The antibody Fv covered a patch of acylphosphatase where a helix ran alongside the strands of a β-sheet. The patch mixed nonpolar side chains, exposed strand backbone and charged residues. All structures and binding outcomes described here came from computation, and none was measured.

Target sequence: MTRRVRALVSGDVQGVGYRWFVRGRAQERGLGGSATNLADGRVEVVLEGPDDDVLAVLRGLTGPDAAGRPTGADVVDEDPQSESGFRTG

Starting Fv, heavy and light chains: VH: EVQLVESGGGLIQPGGSLRLSCAASGLIVSLYAMSWVRQAPGKGLEWVSVLKSDGSTYYAGSVKGRFTISRDNSKNTLYLQMNSLRAEDTAVYYCARLNMRSTIDVWGQGTTVTVSS VL: DIQMTQSPSSLSASVGDRVTITCRASQSIGTSLNWYQQKPGKAPKLLIYAASNLASGVPSRFSGSGSGTDFTLTISSLQPEDFATYYCQQLDSSGRATFGPGTKVDIK

In silico complex, binder last:
């Protein structure tokens, strides 16, 4: 089943390789989506793909191996958009 | 496939204690604000407590000092420790997920707590 | 503390009727107002968020409007599956919530 999530990740996550970290984890599992720096200092992460793969990447977004110092997230499920490839911005 | 399943309800005397559990599947409890909402027989919905992803907690005035919300991330489970129970705590207790749009978008089926002599 | 009221407390209606339920907050809450539907023996279900936005999968016969203190849920053409209790709810930035007392919609 295809799942799409949007997460706003808080903490020291800009300018520390966090978006590149997320892209790598998403690409390992073939997920579509994006990681985008927001003006308020958070990173917006979108992940789309199989349920188990999306959950695996989500679990790592604030985990000990994450670049920077993520402190938390706000997440919402969205309807799938048939997105392929992973973008950073 | 997102699911919240409450357990731990039952019949208890006034002054007693219970711990409710909420097992989550298809979601990671630590990434959401998680809440308890209760409904007394024949009554409306009453918010009880919230645990935010950053660990901060808030309680309704009617339960503050008696109830404690917590989670165990390794078990992907939310808890409500209820102490000094009173008759007015009798209700169905729902586990609930809050999303970034400030809505409760996933509810459990509820577990019943009855506080009676 | 914000108090929420709903009107009417109950109503009877026929399939096809237009139904309007109102919710009032004791102080302005902007558009931070959600609507939930609950059927007997079931958990509530989100219908409307931020006063006017339909949640995913909710039929277009449901609509919400209002801002500030006065809010309305409308069902344009009542269906058999819409007989339920409807709750409005505000939620503040800390995650504290207040529900209205509910409006029961029964079959006439």
């Amino acid at each position: 089943m295809t799942r799409r999530v949007r997460a706003l990740v808080s903490g020291d996550v800009q300018g520390v390789g966090y978006r590149w970290f997320v892209r790598g984890r998403a690409q390992e599992r073939g997920l579509g989506g994006s990681a985008t720096n927001l003006a308020d200092g958070r990173v917006e992460v979108v992940l789309e793909g199989p349920d188990d793969d999306v959950l695996a990447v989500l679990r790592g977004l604030t985990g000990p191996d994450a670049a920077g110092r993520p402190t938390g997230a706000d997440v919402v499920d969205e309807d799938p958009q048939s997105e392929s490839g992973f973008r950073t911005g | 496939e997102v699911q919240l399943v409450e357990s731990g309800g039952g019949l208890i005397q006034p002054g007693g204690s219970l711990r409710l559990s909420c097992a989550a599947s298809g979601l990671i409890v630590s990434l959401y604000a998680m809440s308890w909402v209760r409904q007394a027989p024949g009554k409306g919905l009453e918010w009880v407590s919230v645990l935010k992803s950053d660990g901060s907690t808030y309680y309704a005035g009617s339960v503050k000092g008696r109830f404690t919300i917590s989670r165990d991330n390794s078990k992907n489970t939310l808890y409500l420790q209820m102490n000094s129970l009173r008759a007015e705590d009798t209700a169905v207790y729902y586990c609930a997920r809050l999303n970034m749009r400030s809505t409760i978008d996933v509810w459990g089926q509820g577990t019943t707590v009855t506080v009676s002599s | 503390d914000i108090q929420m009221t709903q009107s009417p407390s109950s109503l009877s209606a026929s399939v096809g009727d237009r139904v309007t339920i109102t919710c009032r907050a004791s102080q302005s809450i902007g558009t931070s107002l959600n609507w939930y539907q609950q059927k007997p023996g079931k958990a509530p279900k989100l219908l409307i968020y931020a006063a006017s936005n339909l949640a995913s999968g909710v039929p277009s016969r449901f609509s919400g409007s209002g801002s500030g203190t006065d809010f309305t849920l409308t069902i344009s053409s009542l269906q058999p599956e819409d007989f339920a209790t409807y709750y409005c709810q505000q939620l503040d930035s800390s995650g504290r919530a207040t529900f209205g007392p509910g409006t029961k919609v029964d079959i006439k």

Residues were numbered sequentially along each chain, without an antibody numbering scheme. Binder residues are marked heavy or light, and the others belong to the target.

In the starting model, CDR-H1 lay against the helix and sheet. Heavy Ile28 and heavy Leu31 met Leu58, heavy Tyr32 rested on Val75, and the backbone of heavy Gly26 hydrogen-bonded to Arg3. Heavy Ser53 in CDR-H2 reached the backbone of Ala73, CDR-H3 followed the stretch from Asp74 to Glu78, and light Ser56 hydrogen-bonded to Asp79. This was the initial baseline. Each design made one replacement in the baseline of the moment and was compared with it.

The first design changed heavy Tyr32 to Gln, and predicted binding was essentially unchanged. The ring had rested on Val75, whereas glutamine only grazed Ala73, Asp74 and Val75. Heavy Leu31 gained contact with Ala73 and Val75 and a backbone hydrogen bond to Asp74, while heavy Ile28 lost Leu58 and heavy Met100 lost its backbone bond to Val75. These shifts may have offset one another. Tyrosine stayed.

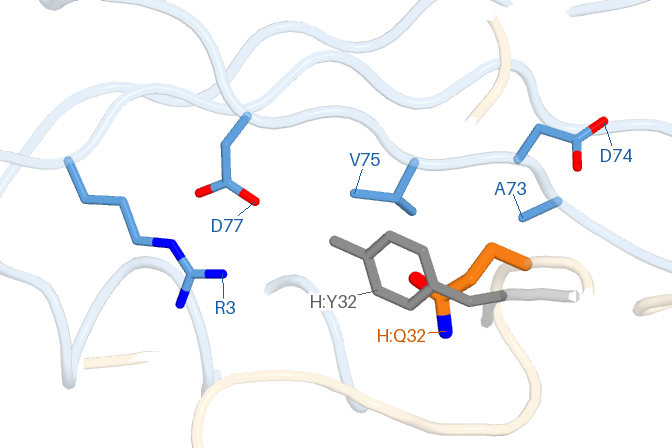
Heavy Tyr32 to Gln beside Arg3, Ala73, Asp74, Val75 and Asp77, with the old side chain gray, the new one orange and target residues blue. In every panel, a dashed line is a polar contact in that particular model; a bond that most other predictions lack is treated as absent in the text.

Heavy Tyr32 to His ranked lower and was dropped. The complex could not be modelled reliably, so there were no new contacts to compare with tyrosine's hold on Val75. Since glutamine had been tolerated, the loss of the large ring alone was not a sufficient explanation.

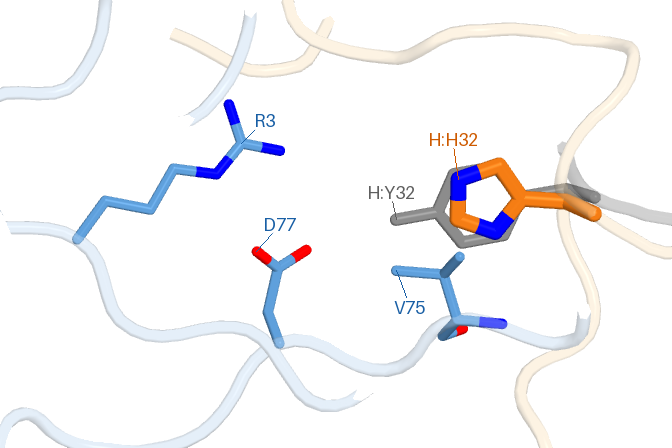
Heavy Tyr32 to His, shown with Arg3, Val75 and Asp77.

In CDR-H3, heavy Arg101 to Tyr left predicted binding about level. Arginine had lain against Val76 and formed a salt bridge with Glu78, and tyrosine kept only the Val76 contact. The salt bridge therefore seemed dispensable, as exposed ion pairs often are when water competes for both partners. The baseline did not change.

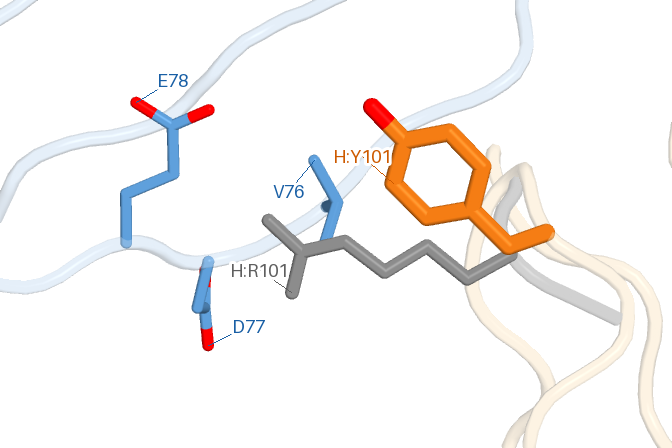
Heavy Arg101 to Tyr near Val76, Asp77 and Glu78.

Changing heavy Ile28 to Tyr was predicted to diminish binding sharply. Isoleucine had fitted against Leu58 and Arg59 on the helix, but the variant yielded no dependable binding mode. A long, rigid ring may have been too much for a site filled by a compact aliphatic group. Isoleucine was retained.

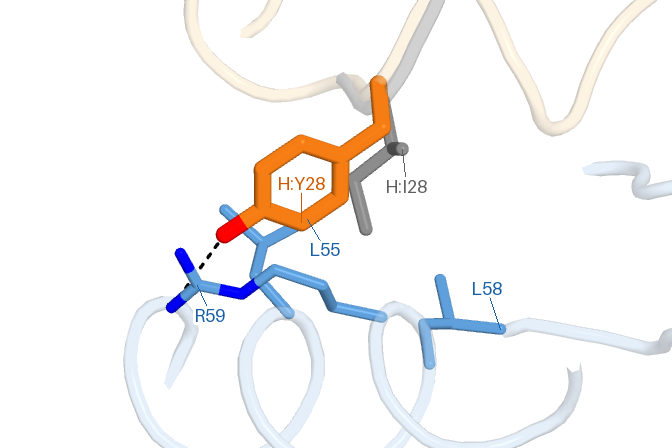
Heavy Ile28 to Tyr at the helix residues Leu55, Leu58 and Arg59.

With heavy Arg101 to Pro, predicted binding was improved. Proline gave up both the Val76 contact and the Glu78 salt bridge, and made no lasting contact of its own. Elsewhere, heavy Leu31 gained packing and a backbone hydrogen bond with Val75, and heavy Tyr32 gained a hydrogen bond to Arg3, while heavy Met100 withdrew from Arg6, Leu8 and Asp74. Proline restricts the backbone, so it may have reshaped CDR-H3 in a way that let CDR-H1 settle against the strand. This design became the baseline.

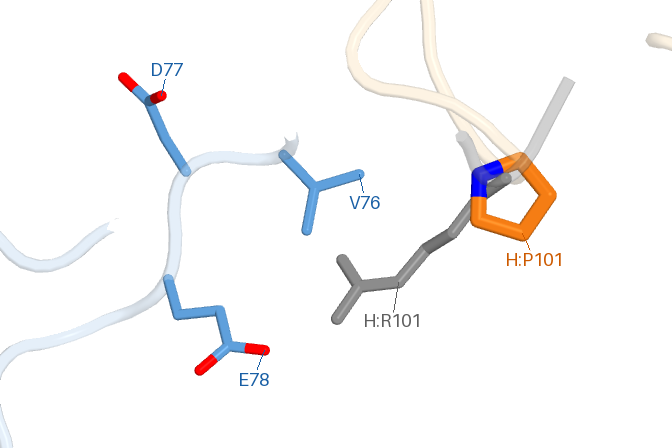
Heavy Arg101 to Pro, drawn with Val76, Asp77 and Glu78.

Heavy Ser53 to Ile was computed to be strongly unfavorable. In the baseline, this serine hydrogen-bonded to Asp74 and to the backbone of Ala73. No trustworthy complex emerged for the variant, but isoleucine lacks a hydroxyl and would probably have pushed nonpolar bulk against those polar groups. The replacement was discarded.

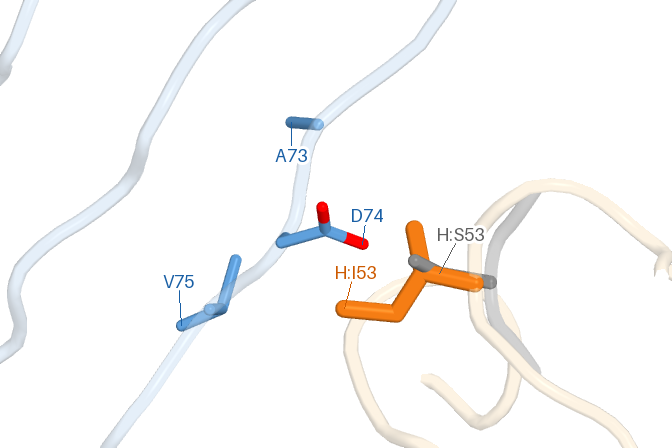
Heavy Ser53 to Ile near Ala73, Asp74 and Val75, with the variant laid onto the earlier design's pose.

The design carrying heavy Met100 to Val underperformed in silico. Methionine by then only brushed Val76, and valine did the same, so the contacts did not account for the decline. A short, β-branched residue may have suited the loop less well than a long, flexible one. Methionine remained in place.

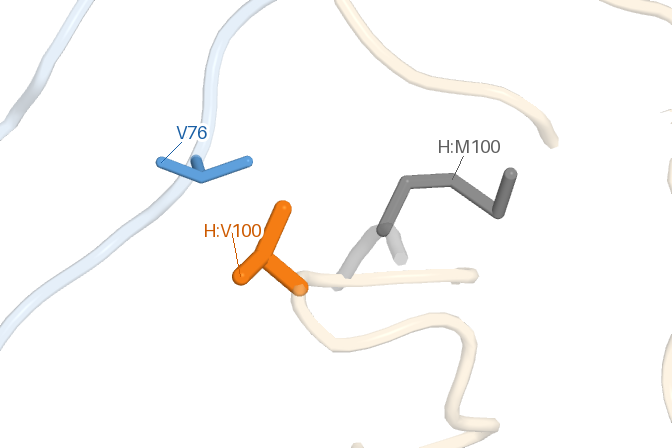
Heavy Met100 to Val next to Val76.

Predicted binding was reduced by heavy Ile28 to Val. Isoleucine in this baseline sat against Leu55, Leu58 and Arg59, whereas valine made only glancing contact with Leu55 and Arg59 and no longer reached Leu58. The two side chains differ by a single carbon, which suggested that the fit to the helix depended on isoleucine's full length. The baseline stood.

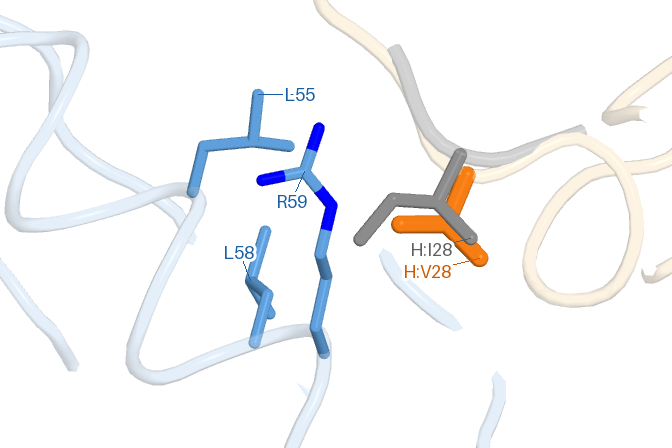
Heavy Ile28 to Val facing Leu55, Leu58 and Arg59.

Heavy Ser53 to Lys ranked far lower and was not kept. A positive charge could in principle have paired with Asp74, yet the variant had no well-defined placement on the target. Serine's hydrogen bonds to Ala73 and Asp74 were made at short range, and there may have been no room for a long side chain, even one of complementary charge.

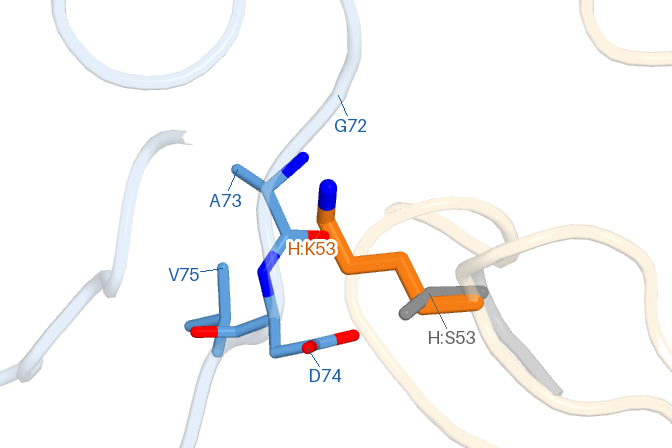
Heavy Ser53 to Lys, with the variant laid onto the earlier design's pose beside Gly72, Ala73, Asp74 and Val75.

The design with heavy Met100 to Arg outperformed the baseline in silico. Where methionine had skimmed Val76, arginine lay properly against it. No salt bridge appeared, so the gain more plausibly came from the long side chain covering Val76 while its charged tip remained compatible with water. A need for reach would also fit the result with valine. Heavy Arg100 joined heavy Pro101 in the new baseline.

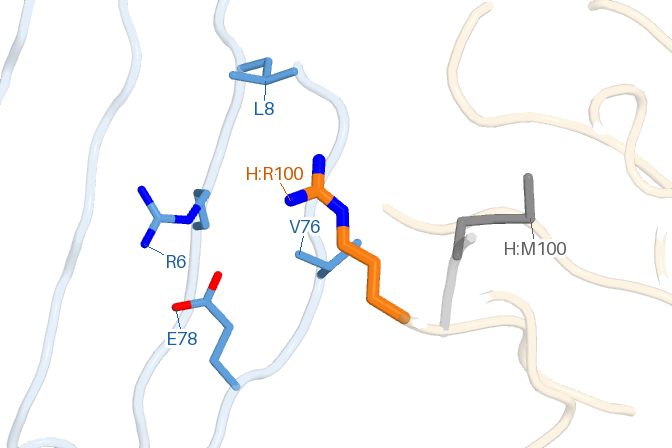
Heavy Met100 to Arg among Arg6, Leu8, Val76 and Glu78, with the old binder laid onto the new pose.

Heavy Arg97 to Asn made no appreciable difference to predicted binding. Arginine had formed a salt bridge with Asp77 but also sat near the like charge of Arg3. Asparagine had no stable contact with the target, so attraction and repulsion disappeared together and may have cancelled. The binder also shifted: heavy Tyr32 left Val76 and Asp77, heavy Leu31 gained a backbone bond to Asp74, and heavy Ser53 traded its Asp74 hydrogen bond for one to the Ala73 backbone and a contact with Gly72. Arginine was kept.

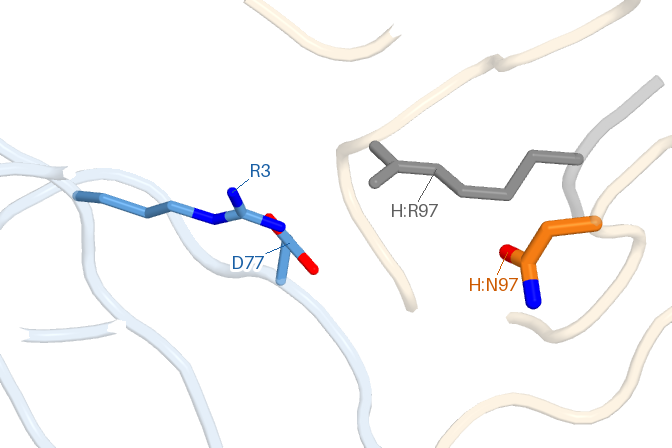
Heavy Arg97 to Asn, shown with Arg3 and Asp77.

Replacement of heavy Ser53 with Gly was predicted to diminish binding. Serine had nestled against Asp74 and hydrogen-bonded to it, while glycine retained only a faint contact with Ala73. Smallness alone was apparently not enough, and the hydroxyl probably contributed in its own right. Serine stayed.

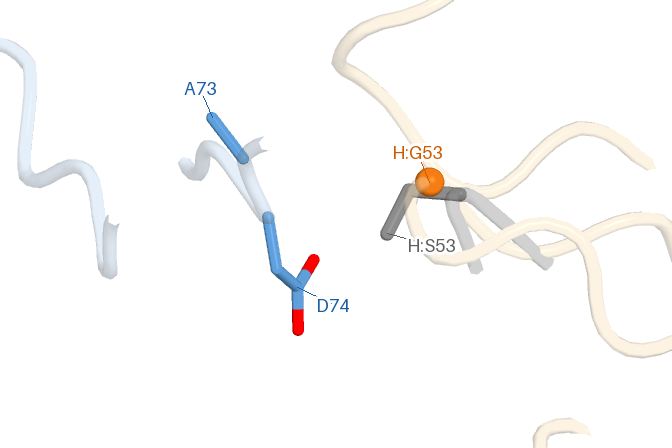
Heavy Ser53 to Gly beside Ala73 and Asp74.

Back in CDR-H1, heavy Leu27 to Phe ranked lower. Both residues had only marginal contact with Arg3 and Leu55, so the larger ring added nothing to the interface, and the contacts left the decline unexplained. The replacement was set aside.

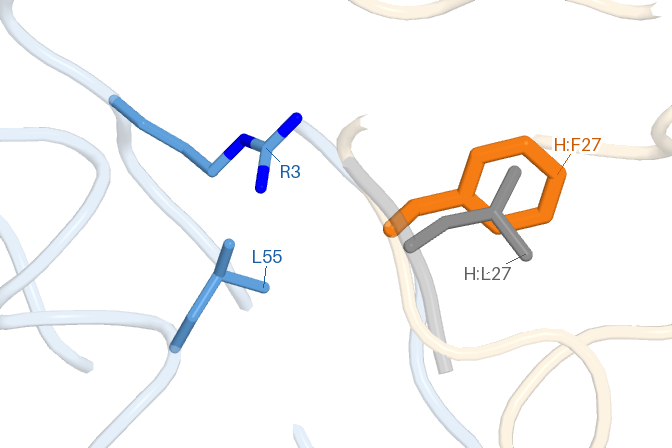
Heavy Leu27 to Phe near Arg3 and Leu55.

Heavy Leu31 to Phe was predicted to boost binding substantially. Leucine had contacted Leu58, Ala73 and Val75, with a backbone hydrogen bond to Val75. Phenylalanine preserved all of this and extended to Thr62, in the loop after the helix. The ring probably filled the largely nonpolar space between helix and strand more completely, outweighing the loss of heavy Tyr32's contact with Val76. This design became the baseline.

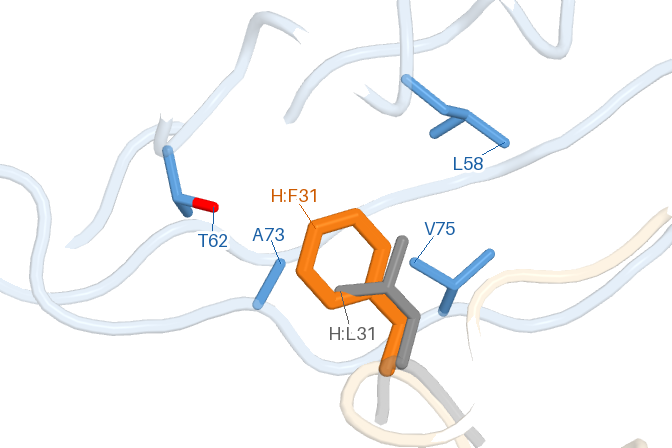
Heavy Leu31 to Phe among Leu58, Thr62, Ala73 and Val75.

After heavy Phe31 to Tyr, predicted binding was roughly unchanged. Tyrosine kept the ring contacts and the backbone bond, and added hydrogen bonds to Thr62 and the backbone of Leu58. A hydroxyl must shed water to make such bonds, which may explain why they brought no net gain. Phenylalanine was retained.

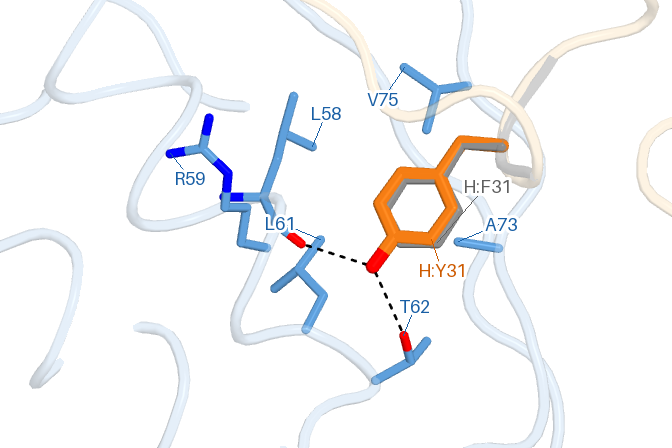
Heavy Phe31 to Tyr with Leu58, Arg59, Leu61, Thr62, Ala73 and Val75.

Predicted binding was greatly reduced by heavy Phe31 to Gly. The backbone hydrogen bond to Val75 survived, but the packing against Leu58, Thr62, Ala73 and Val75 vanished. That pointed to side-chain burial as the main value of this position, although glycine may also have loosened the loop. The baseline was left as it was.

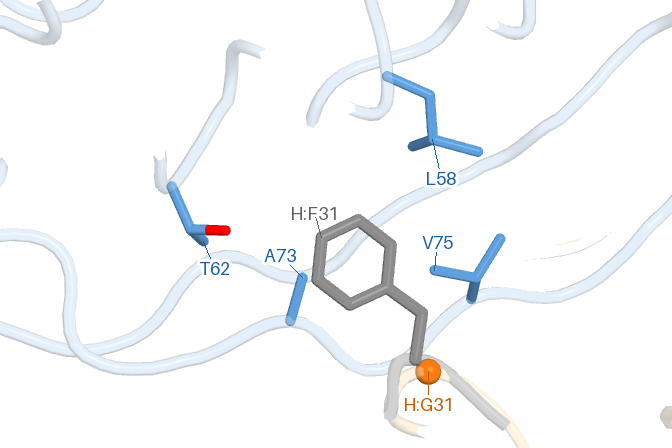
Heavy Phe31 to Gly, drawn with Leu58, Thr62, Ala73 and Val75.

Heavy Tyr32 to Trp ranked about even with the baseline. Tyrosine had hydrogen-bonded to Arg3 and Asp77 while resting on Val75. Tryptophan lost those bonds, but bonded to the Val75 backbone and covered both Val75 and Val76. The exchange appeared to be of similar value either way, and tyrosine stayed.

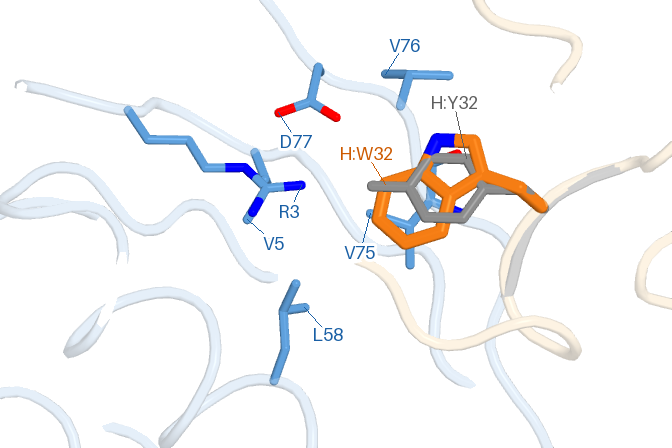
Heavy Tyr32 to Trp, shown with Arg3, Val5, Leu58, Val75, Val76 and Asp77.

Heavy Ile28 to Thr underperformed by a wide margin in silico. Isoleucine's packing against Leu55, Leu58 and Arg59 dwindled to a slight touch on Arg59. Threonine is β-branched too, but it is shorter and polar, and so probably covered the helix leucines poorly. It was not adopted.

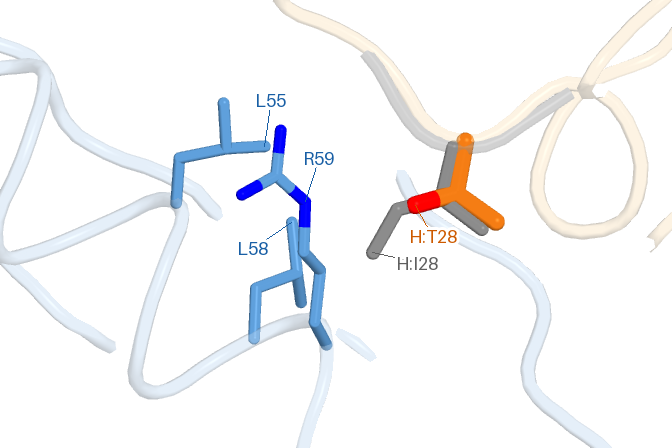
Heavy Ile28 to Thr opposite Leu55, Leu58 and Arg59.

The best design overall combined heavy Arg101 to Pro, heavy Met100 to Arg and heavy Leu31 to Phe. It ranked far higher than the start, and its interface was predicted with confidence.

Final Fv: VH: EVQLVESGGGLIQPGGSLRLSCAASGLIVSFYAMSWVRQAPGKGLEWVSVLKSDGSTYYAGSVKGRFTISRDNSKNTLYLQMNSLRAEDTAVYYCARLNRPSTIDVWGQGTTVTVSS VL: DIQMTQSPSSLSASVGDRVTITCRASQSIGTSLNWYQQKPGKAPKLLIYAASNLASGVPSRFSGSGSGTDFTLTISSLQPEDFATYYCQQLDSSGRATFGPGTKVDIK

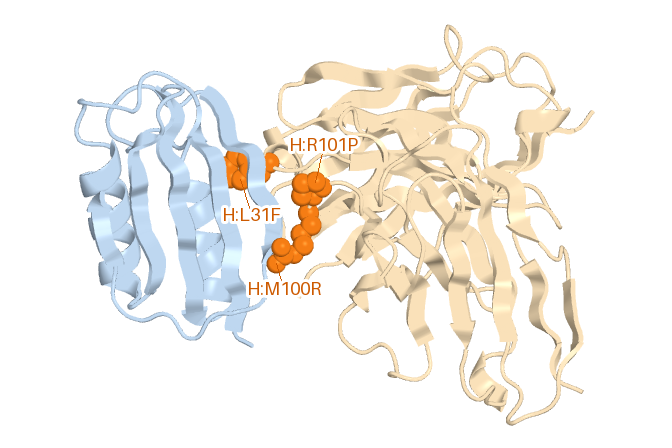
The whole final complex, with the target pale blue, the binder pale orange and the side chains that differ from the start as orange spheres.

Taken together, the predictions favored a binder that covered the nonpolar surface between helix and strand with CDR-H1. Heavy position 31 did best with Phe or Tyr, filling the space bounded by Leu58, Thr62, Ala73 and Val75 while its backbone bonded to Val75. Heavy position 28 called for isoleucine against Leu55, Leu58 and Arg59, since shorter, polar and aromatic alternatives all ranked lower. At heavy position 53, the models preferred a small hydrogen-bonding side chain, serine, beside Asp74.

In CDR-H3, the predictions favored proline at heavy position 101, probably for loop shape, and arginine at heavy position 100, although the latter's contact with Val76 was not among the firm contacts of the final model. Heavy Asn99 lay along Val76 and Asp77 but was never varied. The salt bridges from heavy positions 97 and 101 could each be given up without predicted cost, and heavy position 32 tolerated Gln or Trp in place of Tyr. The choices to avoid, by these computations, were an emptied heavy position 31, any of the tested departures from heavy Ile28, bulk or glycine at heavy position 53, and heavy Phe27, heavy His32 or heavy Val100.